Scientist: An arginine juts from the target strand that this 71-residue minibinder pairs with. The target is an F-box associated domain-containing protein from Brassicaceae, possibly just one domain of it.

Target sequence: MEPDQFRAFTRLWFGKDSVTRRCKLVWLYNKYLPTSASTSTSSTISICEVLDLEDKKWRFVSTAALDHHYILHSQRPAFANGSFYWLTGDEEGYLTTQTKLIVFDIHMEMFQVTETPPFVTRDTCGDKIGVCNLDGRLCVSELKADCKQEFSWRVKDQLWEKILSVDLNSTST

Starting binder: MFFRKIFEKFLDRIIDFILDFPPPYDYGSIEIEVGDYPFNDPENVLRVRLYFEDGSYIRIEFPLDDEEEEE

Here is the predicted structure of the unmutated complex.
Amino acid sequence: MEPDQFRAFTRLWFGKDSVTRRCKLVWLYNKYLPTSASTSTSSTISICEVLDLEDKKWRFVSTAALDHHYILHSQRPAFANGSFYWLTGDEEGYLTTQTKLIVFDIHMEMFQVTETPPFVTRDTCGDKIGVCNLDGRLCVSELKADCKQEFSWRVKDQLWEKILSVDLNSTST
Amino acid sequence: MFFRKIFEKFLDRIIDFILDFPPPYDYGSIEIEVGDYPFNDPENVLRVRLYFEDGSYIRIEFPLDDEEEEE
Repeated sequence: MEPDQFRAFTRLWFGKDSVTRRCKLVWLYNKYLPTSASTSTSSTISICEVLDLEDKKWRFVSTAALDHHYILHSQRPAFANGSFYWLTGDEEGYLTTQTKLIVFDIHMEMFQVTETPPFVTRDTCGDKIGVCNLDGRLCVSELKADCKQEFSWRVKDQLWEKILSVDLNSTST
Repeated sequence: MFFRKIFEKFLDRIIDFILDFPPPYDYGSIEIEVGDYPFNDPENVLRVRLYFEDGSYIRIEFPLDDEEEEE
């Protein structure tokens, strides 16, 4: 049993299933699992519950695809093409060299884990990468070390194309 | 745990608000907080914010003054 705390805060997401036109709530959260293998090491699993607003009943959805991934709840997911997209990170909420993209198809209610664009996360601090919807497409943004904001979107399969680069330092010399 | 019990107590009203604002959004988020937000005084309030894709939000507050049970 986990103790709720006085600063308890939670977030859920809702989106429209474009196939059925029904709106769904998605509650995706991590649960700590104590392990006997180490006191300093722990396992976390993701738990997902979905509620169709017309049925008003929660159901669990398989999260086996998310094993060993930690969702960055501090950032809002992107929603595009009937799917939610989250970045993964470490337990402290920072991006790592192992950052992945979690995809949840709201119609099929299935998770997949995919790669981010081939950007160099070792040059990127945790808060410098984000996800968003741009022109109806999933976009990943990255603030480079030279202060250029780059945007990439998914072209096909696992291919990403840079679409825009904005120099945030260019107006002043 | 406490968020689930509290959230489910008001779930129907939260859903009704979401359904009453269907047009301009395909997605959004619901933030649920118990206790005092940095600027607000009532300490026994469940605060629900519904954010829509344009960044706007609706705030719904439910008193937690205990005692009464709606249903």

How do they meet?

Colleague: The binder's first strand pairs with the target strand carrying that arginine, Arg11, while its first helix lies across target Leu12, Trp27, Leu53 and Trp58. However plausible, these structures and binding effects are computed, not measured. Each step makes substitutions in the best binder so far, the template.

Scientist: What does I32V do?

Colleague: It gives a better predicted binder, which becomes the template. Valine keeps the first strand's backbone hydrogen bond to target Thr10 but gives up isoleucine's packing against Thr10 and Leu12. Binder Phe7 moves from target Trp58 to Trp27, and binder Ile18 reaches target Phe14, so the benefit may lie in how the helix settles.

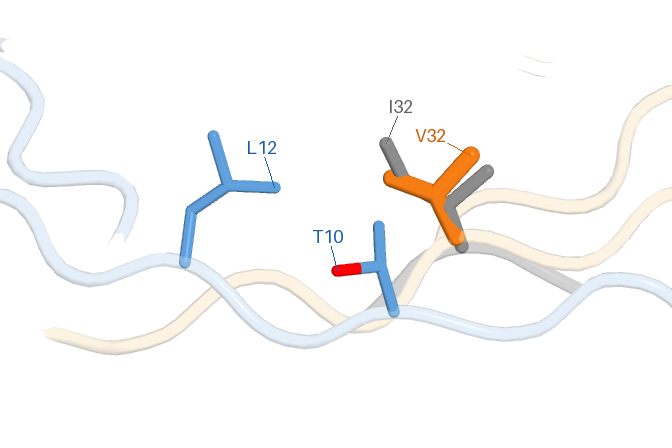
I32V beside target Thr10 and Leu12, with the old side chain gray, the new one orange and target residues blue. Only one of the repeated predictions is pictured each time, with dashes for its possible hydrogen bonds; the description keeps to bonds found in a majority of the models.

Scientist: And E31H, next door?

Colleague: That is a poorer predicted binder, so Glu31 stays. The glutamate touches target Phe9 and forms a salt bridge with target Arg11, whereas histidine only rests against the arginine. Its ring may suit that spot poorly, though this doesn't show that the bridge itself is needed.

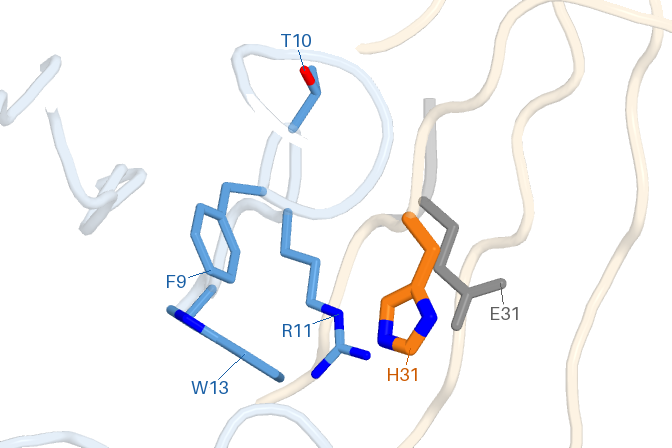
E31H with target Phe9, Thr10, Arg11 and Trp13.

Scientist: How about S29E+N44W?

Colleague: The result is a far better predicted binder, and both substitutions carry forward. Binder Ser29 touches only target Trp13; glutamate keeps that contact and reaches target Arg11 and Arg76, pairing its negative charge with both. On the binder's second strand, Trp44 lies against target Phe6 and Arg7, where asparagine has no lasting contact. Either or both could explain the gain.

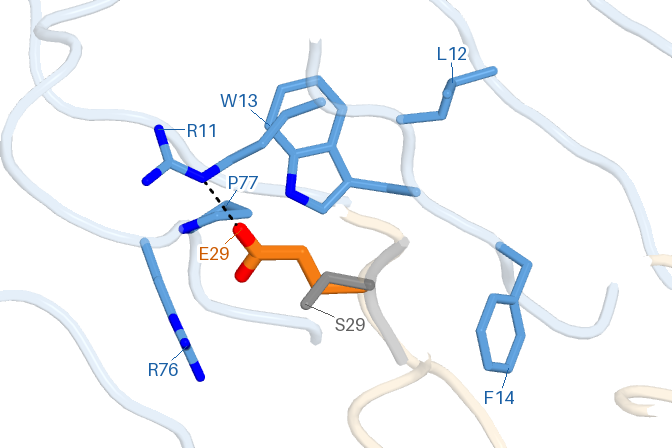
S29E with target residues including Arg11, Trp13 and Arg76.

Scientist: What comes of V32Y+E33V+D36E+W44F?

Colleague: A far poorer predicted binder, which is set aside. In the template, these binder positions meet target Thr10, Phe9, Arg7 and Phe6, including a salt bridge from binder Asp36 to target Arg7. The variant can't be placed reliably on the target, so there are no new contacts to tell us which change is responsible.

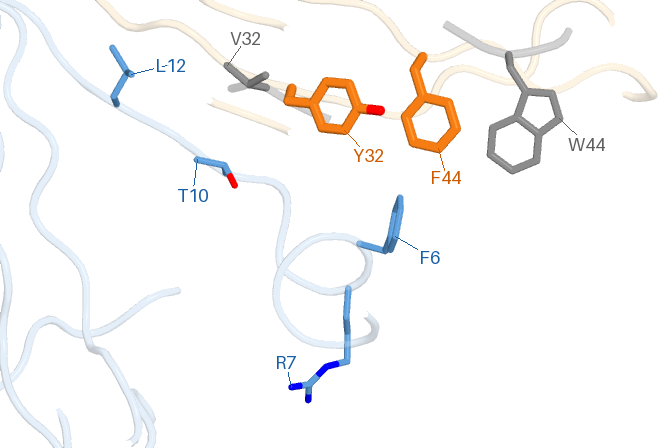
V32Y and W44F with target Phe6, Arg7, Thr10 and Leu12.

Scientist: Take M1S+D26E+D36P+Y51I.

Colleague: Predicted binding is about the same, and the template stands. Binder Glu26 keeps the backbone bond to target Lys16 but leaves target Phe79. Binder Pro36 replaces a salt bridge to target Arg7 with simple packing, and binder Ile51 only grazes target Arg76, which the tyrosine lies against. Position 1 has no steady contact either way. Together, these losses seem tolerable.

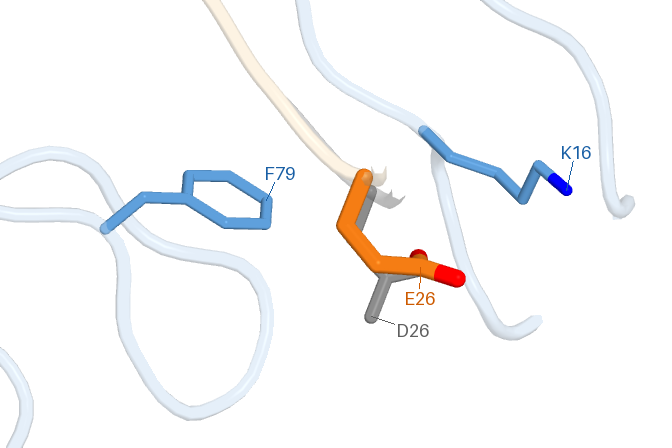
D26E with target Lys16 and Phe79.

Scientist: What about R4Y, in the first helix?

Colleague: It is a far poorer predicted binder and is dropped. Both side chains lie against target Trp27, but only arginine forms a salt bridge with target Glu49. The cost could come from losing that pair or from fitting a rigid, bulky ring there; this step can't separate them.

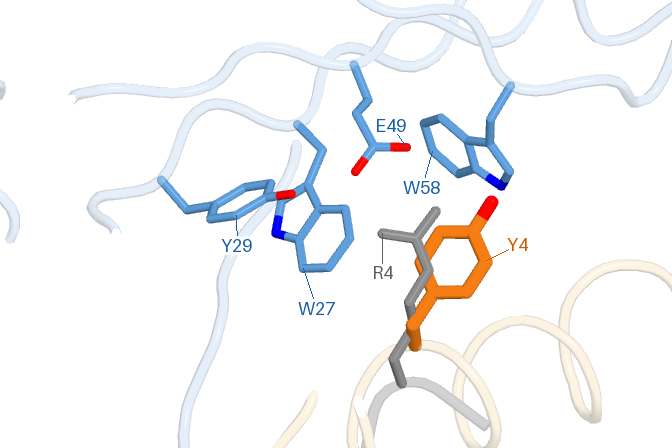
R4Y with target Trp27, Tyr29, Glu49 and Trp58.

Scientist: And E8K, a turn along?

Colleague: This too is a far poorer predicted binder, so Glu8 remains. The glutamate hydrogen-bonds to target Trp58, while lysine touches target Trp27 and Trp58 and pairs with Glu49. Elsewhere, though, binder Asp12 loses its bridge to target Lys56, backbone bonds to target Ala8 and Lys16 disappear, and binder Arg49 nears the like-charged target Arg76. The local gains seem to be paid for across the interface.

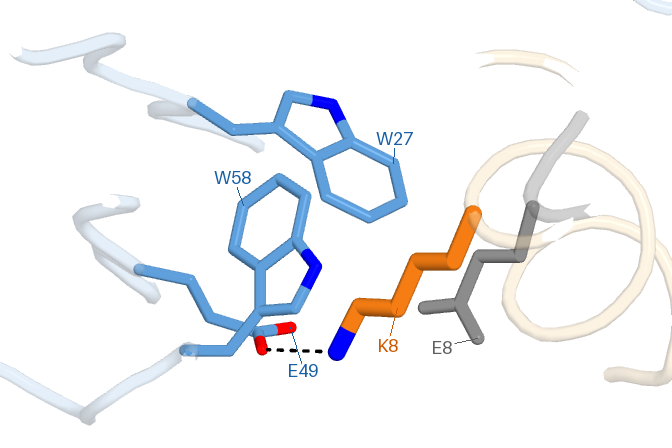
E8K with target Trp27, Glu49 and Trp58.

Scientist: How does L11Y+D26K+E29D+E68K fare?

Colleague: It makes a far poorer predicted binder and isn't kept. The pose shifts, and binder position 11 trades target Trp58 for Lys56 and a hydrogen bond to the Leu53 backbone. Binder Lys26 loses the backbone bond to target Lys16. Binder Asp29, shorter than glutamate, still pairs with target Arg76 but misses Arg11, plausibly part of the cost. Position 68 makes no lasting contact before or after.

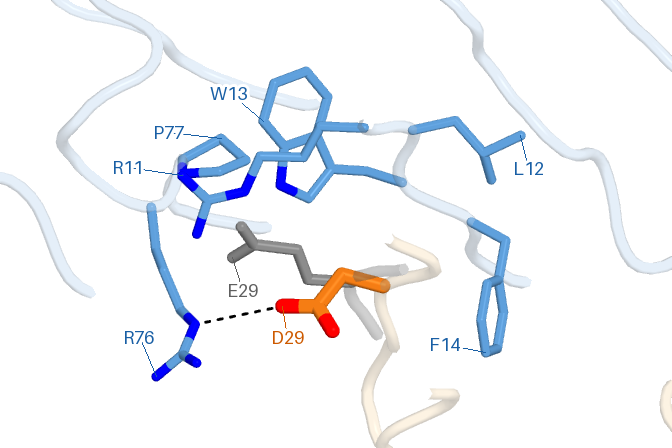
E29D with target residues including Arg11, Trp13 and Arg76.

Scientist: What happens with F7I+P22V+E31A+V32I?

Colleague: This is a better predicted binder and the new template. Binder Ile7 keeps target Leu12 and touches Trp58 in place of Trp27. The pose shifts, bringing binder Phe3 against target Arg11, Leu12 and Trp27. The restored binder Ile32 packs against target Thr10, while position 22 has no steady contact. Binder Ala31 still touches target Arg11 but loses the salt bridge and the Phe9 contact. Repacking may outweigh those losses, though no single substitution can take the credit.

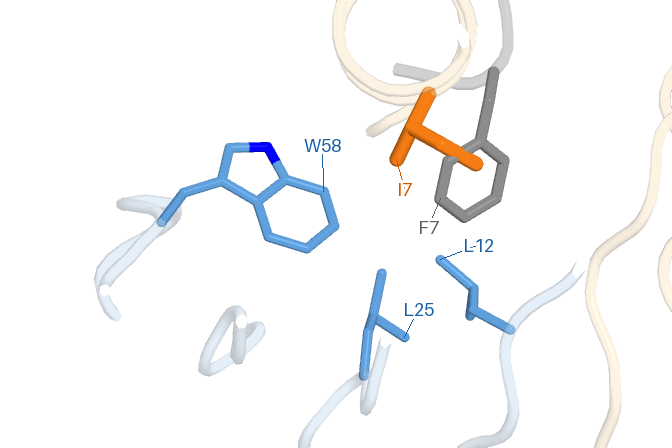
F7I with target Leu12, Leu25 and Trp58, the old binder laid onto the new pose.

Scientist: And Y27R+V48Q?

Colleague: That pair gives a far poorer predicted binder, so the template holds. Binder Tyr27 nestles among target Trp13, Phe79 and Phe84 and hydrogen-bonds to Arg76 and the Pro77 backbone, while binder Val48 touches target Phe14. The variant has no trustworthy placement. Charged or polar groups probably suit these aromatic surfaces badly, but the two effects can't be separated.

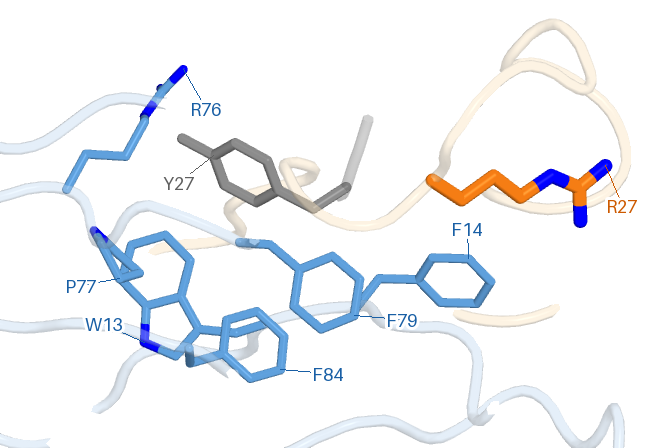
Y27R with target residues including Trp13, Arg76, Phe79 and Phe84.

Scientist: What of G28W+E29L+A31S+E53L?

Colleague: It is a far poorer predicted binder and is discarded. In a shifted pose, binder Trp28 keeps glycine's backbone bond to target Phe14 and adds packing there. But binder Leu29 touches target Trp13 and Pro77 without the Arg11 bridge, binder Ser31 only skims that arginine, and binder Leu53 leaves target Asn133 and Asp135. Loosening the hold on Arg11 is one possible cause.

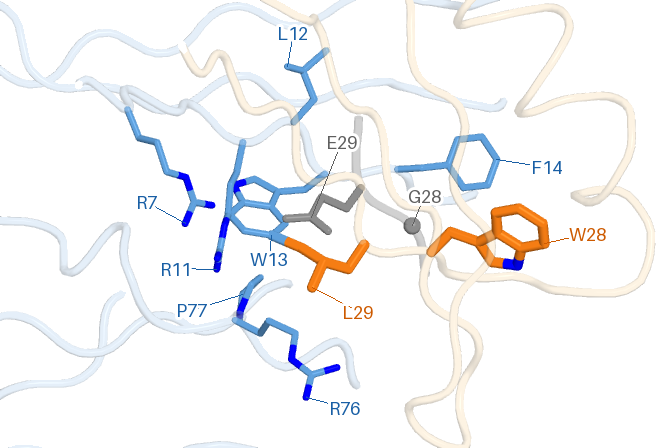
E29L and G28W with target residues including Arg11, Trp13, Phe14 and Pro77.

Scientist: Consider F3S+Y25F+E29I+R49Y.

Colleague: Again we get a far poorer predicted binder, and nothing carries forward. The pose moves. Binder Phe3 covers target Thr10, Arg11, Leu12 and Trp27, whereas serine scarcely reaches Trp27. Binder position 25 leaves target Phe14, and binder Ile29 packs nearby but can't pair with target Arg11. R49Y removes a like charge near that arginine, apparently without making up for the rest.

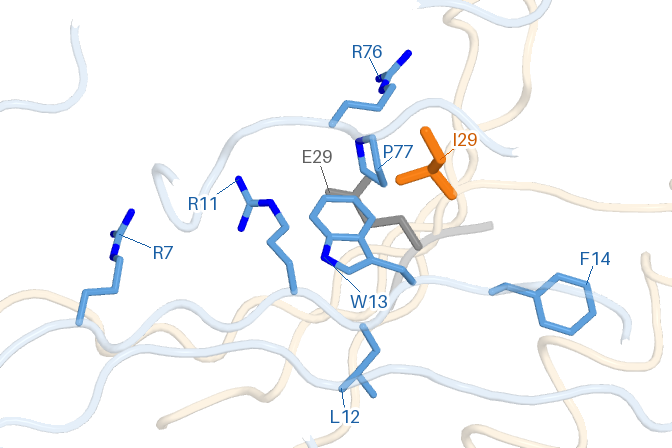
E29I with target residues including Arg11, Trp13, Arg76 and Pro77.

Scientist: What does E53Y do alone?

Colleague: It is a comparable predicted binder, and the template is unchanged. In this binder loop, tyrosine still touches target Asn133 but lacks glutamate's hydrogen bond to the target Asp135 backbone. It also removes a negative charge near that aspartate, so the effects may cancel.

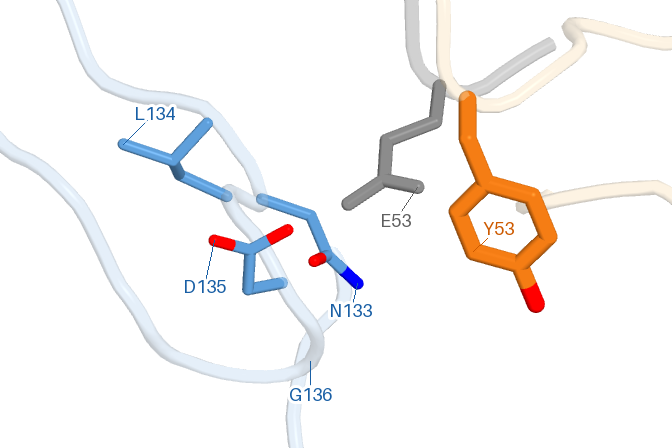
E53Y with target Asn133, Leu134, Asp135 and Gly136.

Scientist: And F3M+Y25E+Y27E+A31D?

Colleague: Those make a far poorer predicted binder, which isn't adopted. As the pose shifts, binder Met3 lies on target Ala8, Phe9 and Thr10, away from Leu12 and Trp27. Of the tyrosine's partners, binder Glu27 retains only target Phe79. Binder Glu25 swaps target Phe14 for a salt bridge with Lys16, and binder Asp31 pairs with target Arg11. The new charge pairs seem unable to replace the aromatic packing.

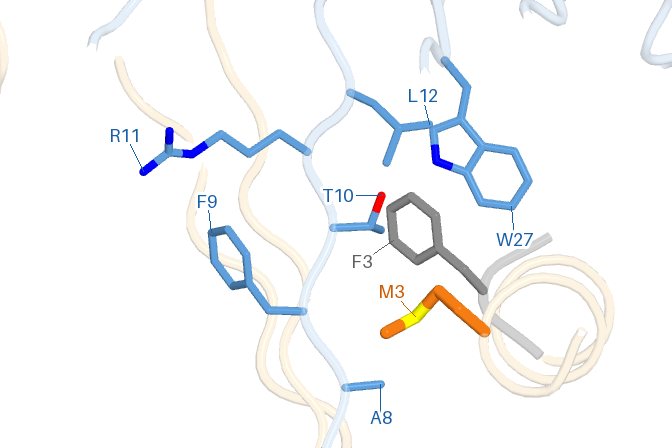
F3M with target residues including Ala8, Phe9, Thr10, Leu12 and Trp27.

Scientist: How about I7V+I18L+E29T+R49G?

Colleague: It is a poorer predicted binder, so the template stays. In an altered pose, binder Val7 meets target Trp27 instead of Leu12 and Trp58, and binder Leu18 exchanges target Phe14 for Leu25. Binder Thr29 keeps target Trp13 but loses Arg11, while R49G removes the like charge beside it. Both the lost bridge and the helix repacking may contribute.

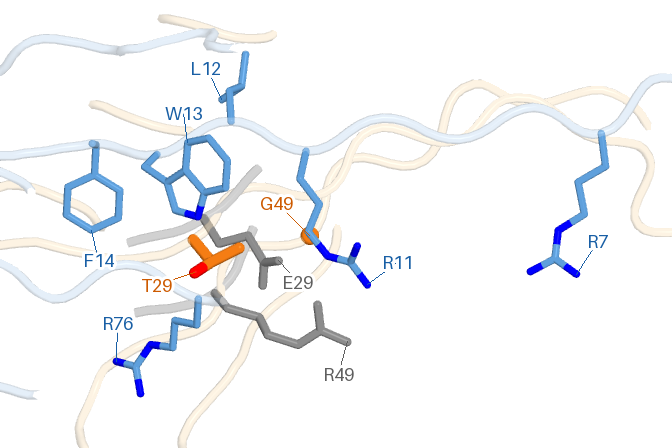
E29T and R49G with target residues including Arg11, Trp13 and Arg76.

Scientist: What follows from R4S+E53L?

Colleague: An about equally good predicted binder, which doesn't replace the template. Binder Ser4 still touches target Trp27 and Trp58 without the Glu49 bridge, and binder Glu8 gains packing against target Trp58. Binder Leu53 keeps target Asn133, shedding both the bond and the repulsion at Asp135. The bridge looks dispensable here, which suggests bulk as the trouble with R4Y, although that step has a different template.

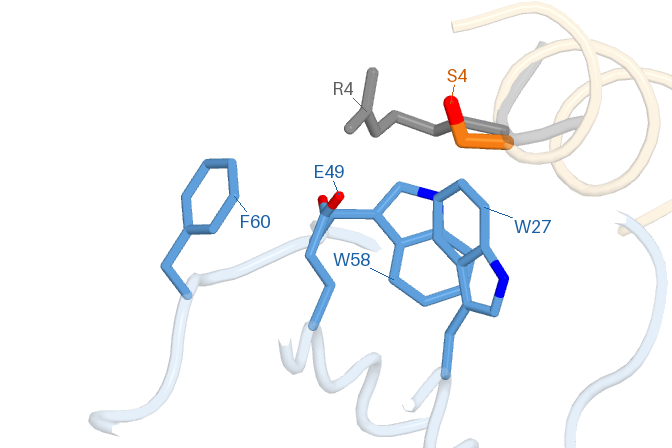
R4S with target Trp27, Glu49, Trp58 and Phe60.

Scientist: And L19F+E29Q?

Colleague: That is a far poorer predicted binder and is left behind. Binder Phe19 lies against target Cys23 and Leu53, where leucine just brushes Cys23. Binder Gln29, glutamate's size but uncharged, keeps target Trp13 and loses Arg11, as do binder Phe3 and Ala31 their contacts with that arginine. The missing charge is a likely cause, though Phe19 may share the blame.

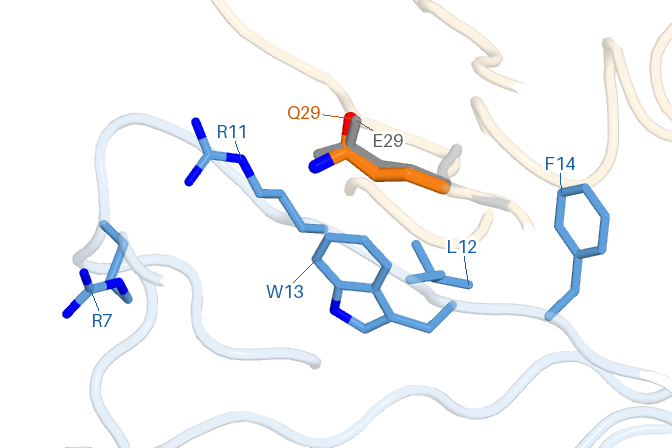
E29Q with target residues including Arg11, Leu12 and Trp13.

Scientist: Which design comes out best overall?

Colleague: The template carrying F7I+P22V+S29E+E31A+N44W, with position 32 back to isoleucine. It is a far better predicted binder than the start, with a confidently modelled interface, although its Trp44 no longer makes a steady target contact.

Its sequence is: MFFRKIIEKFLDRIIDFILDFVPPYDYGEIAIEVGDYPFNDPEWVLRVRLYFEDGSYIRIEFPLDDEEEEE

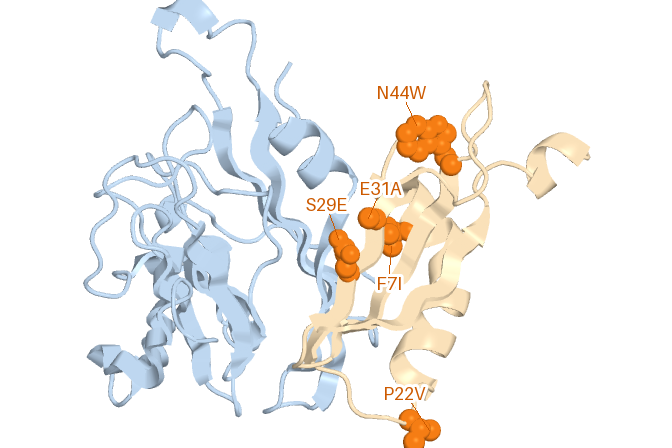
The whole final complex, target pale blue and binder pale orange, with side chains that differ from the start as orange spheres.

Scientist: So what does this target want from a binder?

Colleague: The predictions favor a strand whose positions 28, 30 and 32 pair with the backbone of target Phe14, Leu12 and Thr10. On it, they favor tyrosine at 27, against target Trp13, Phe79 and Phe84, and glutamate at 29, with the reach and charge to engage target Arg11. Every step replacing either fares worse, though always alongside other substitutions. Alanine suffices at 31.

On the binder's helix, they favor phenylalanine at 3 and aliphatic side chains at 7, 11, 15 and 18 over the target's hydrophobic face, with Glu8 bonding to target Trp58 and Asp12 pairing with target Lys56. Binder position 53 tolerates variety. They argue against tyrosine at 4, lysine at 8, histidine at 31, and trading aromatic packing for charge, even when new salt bridges appear.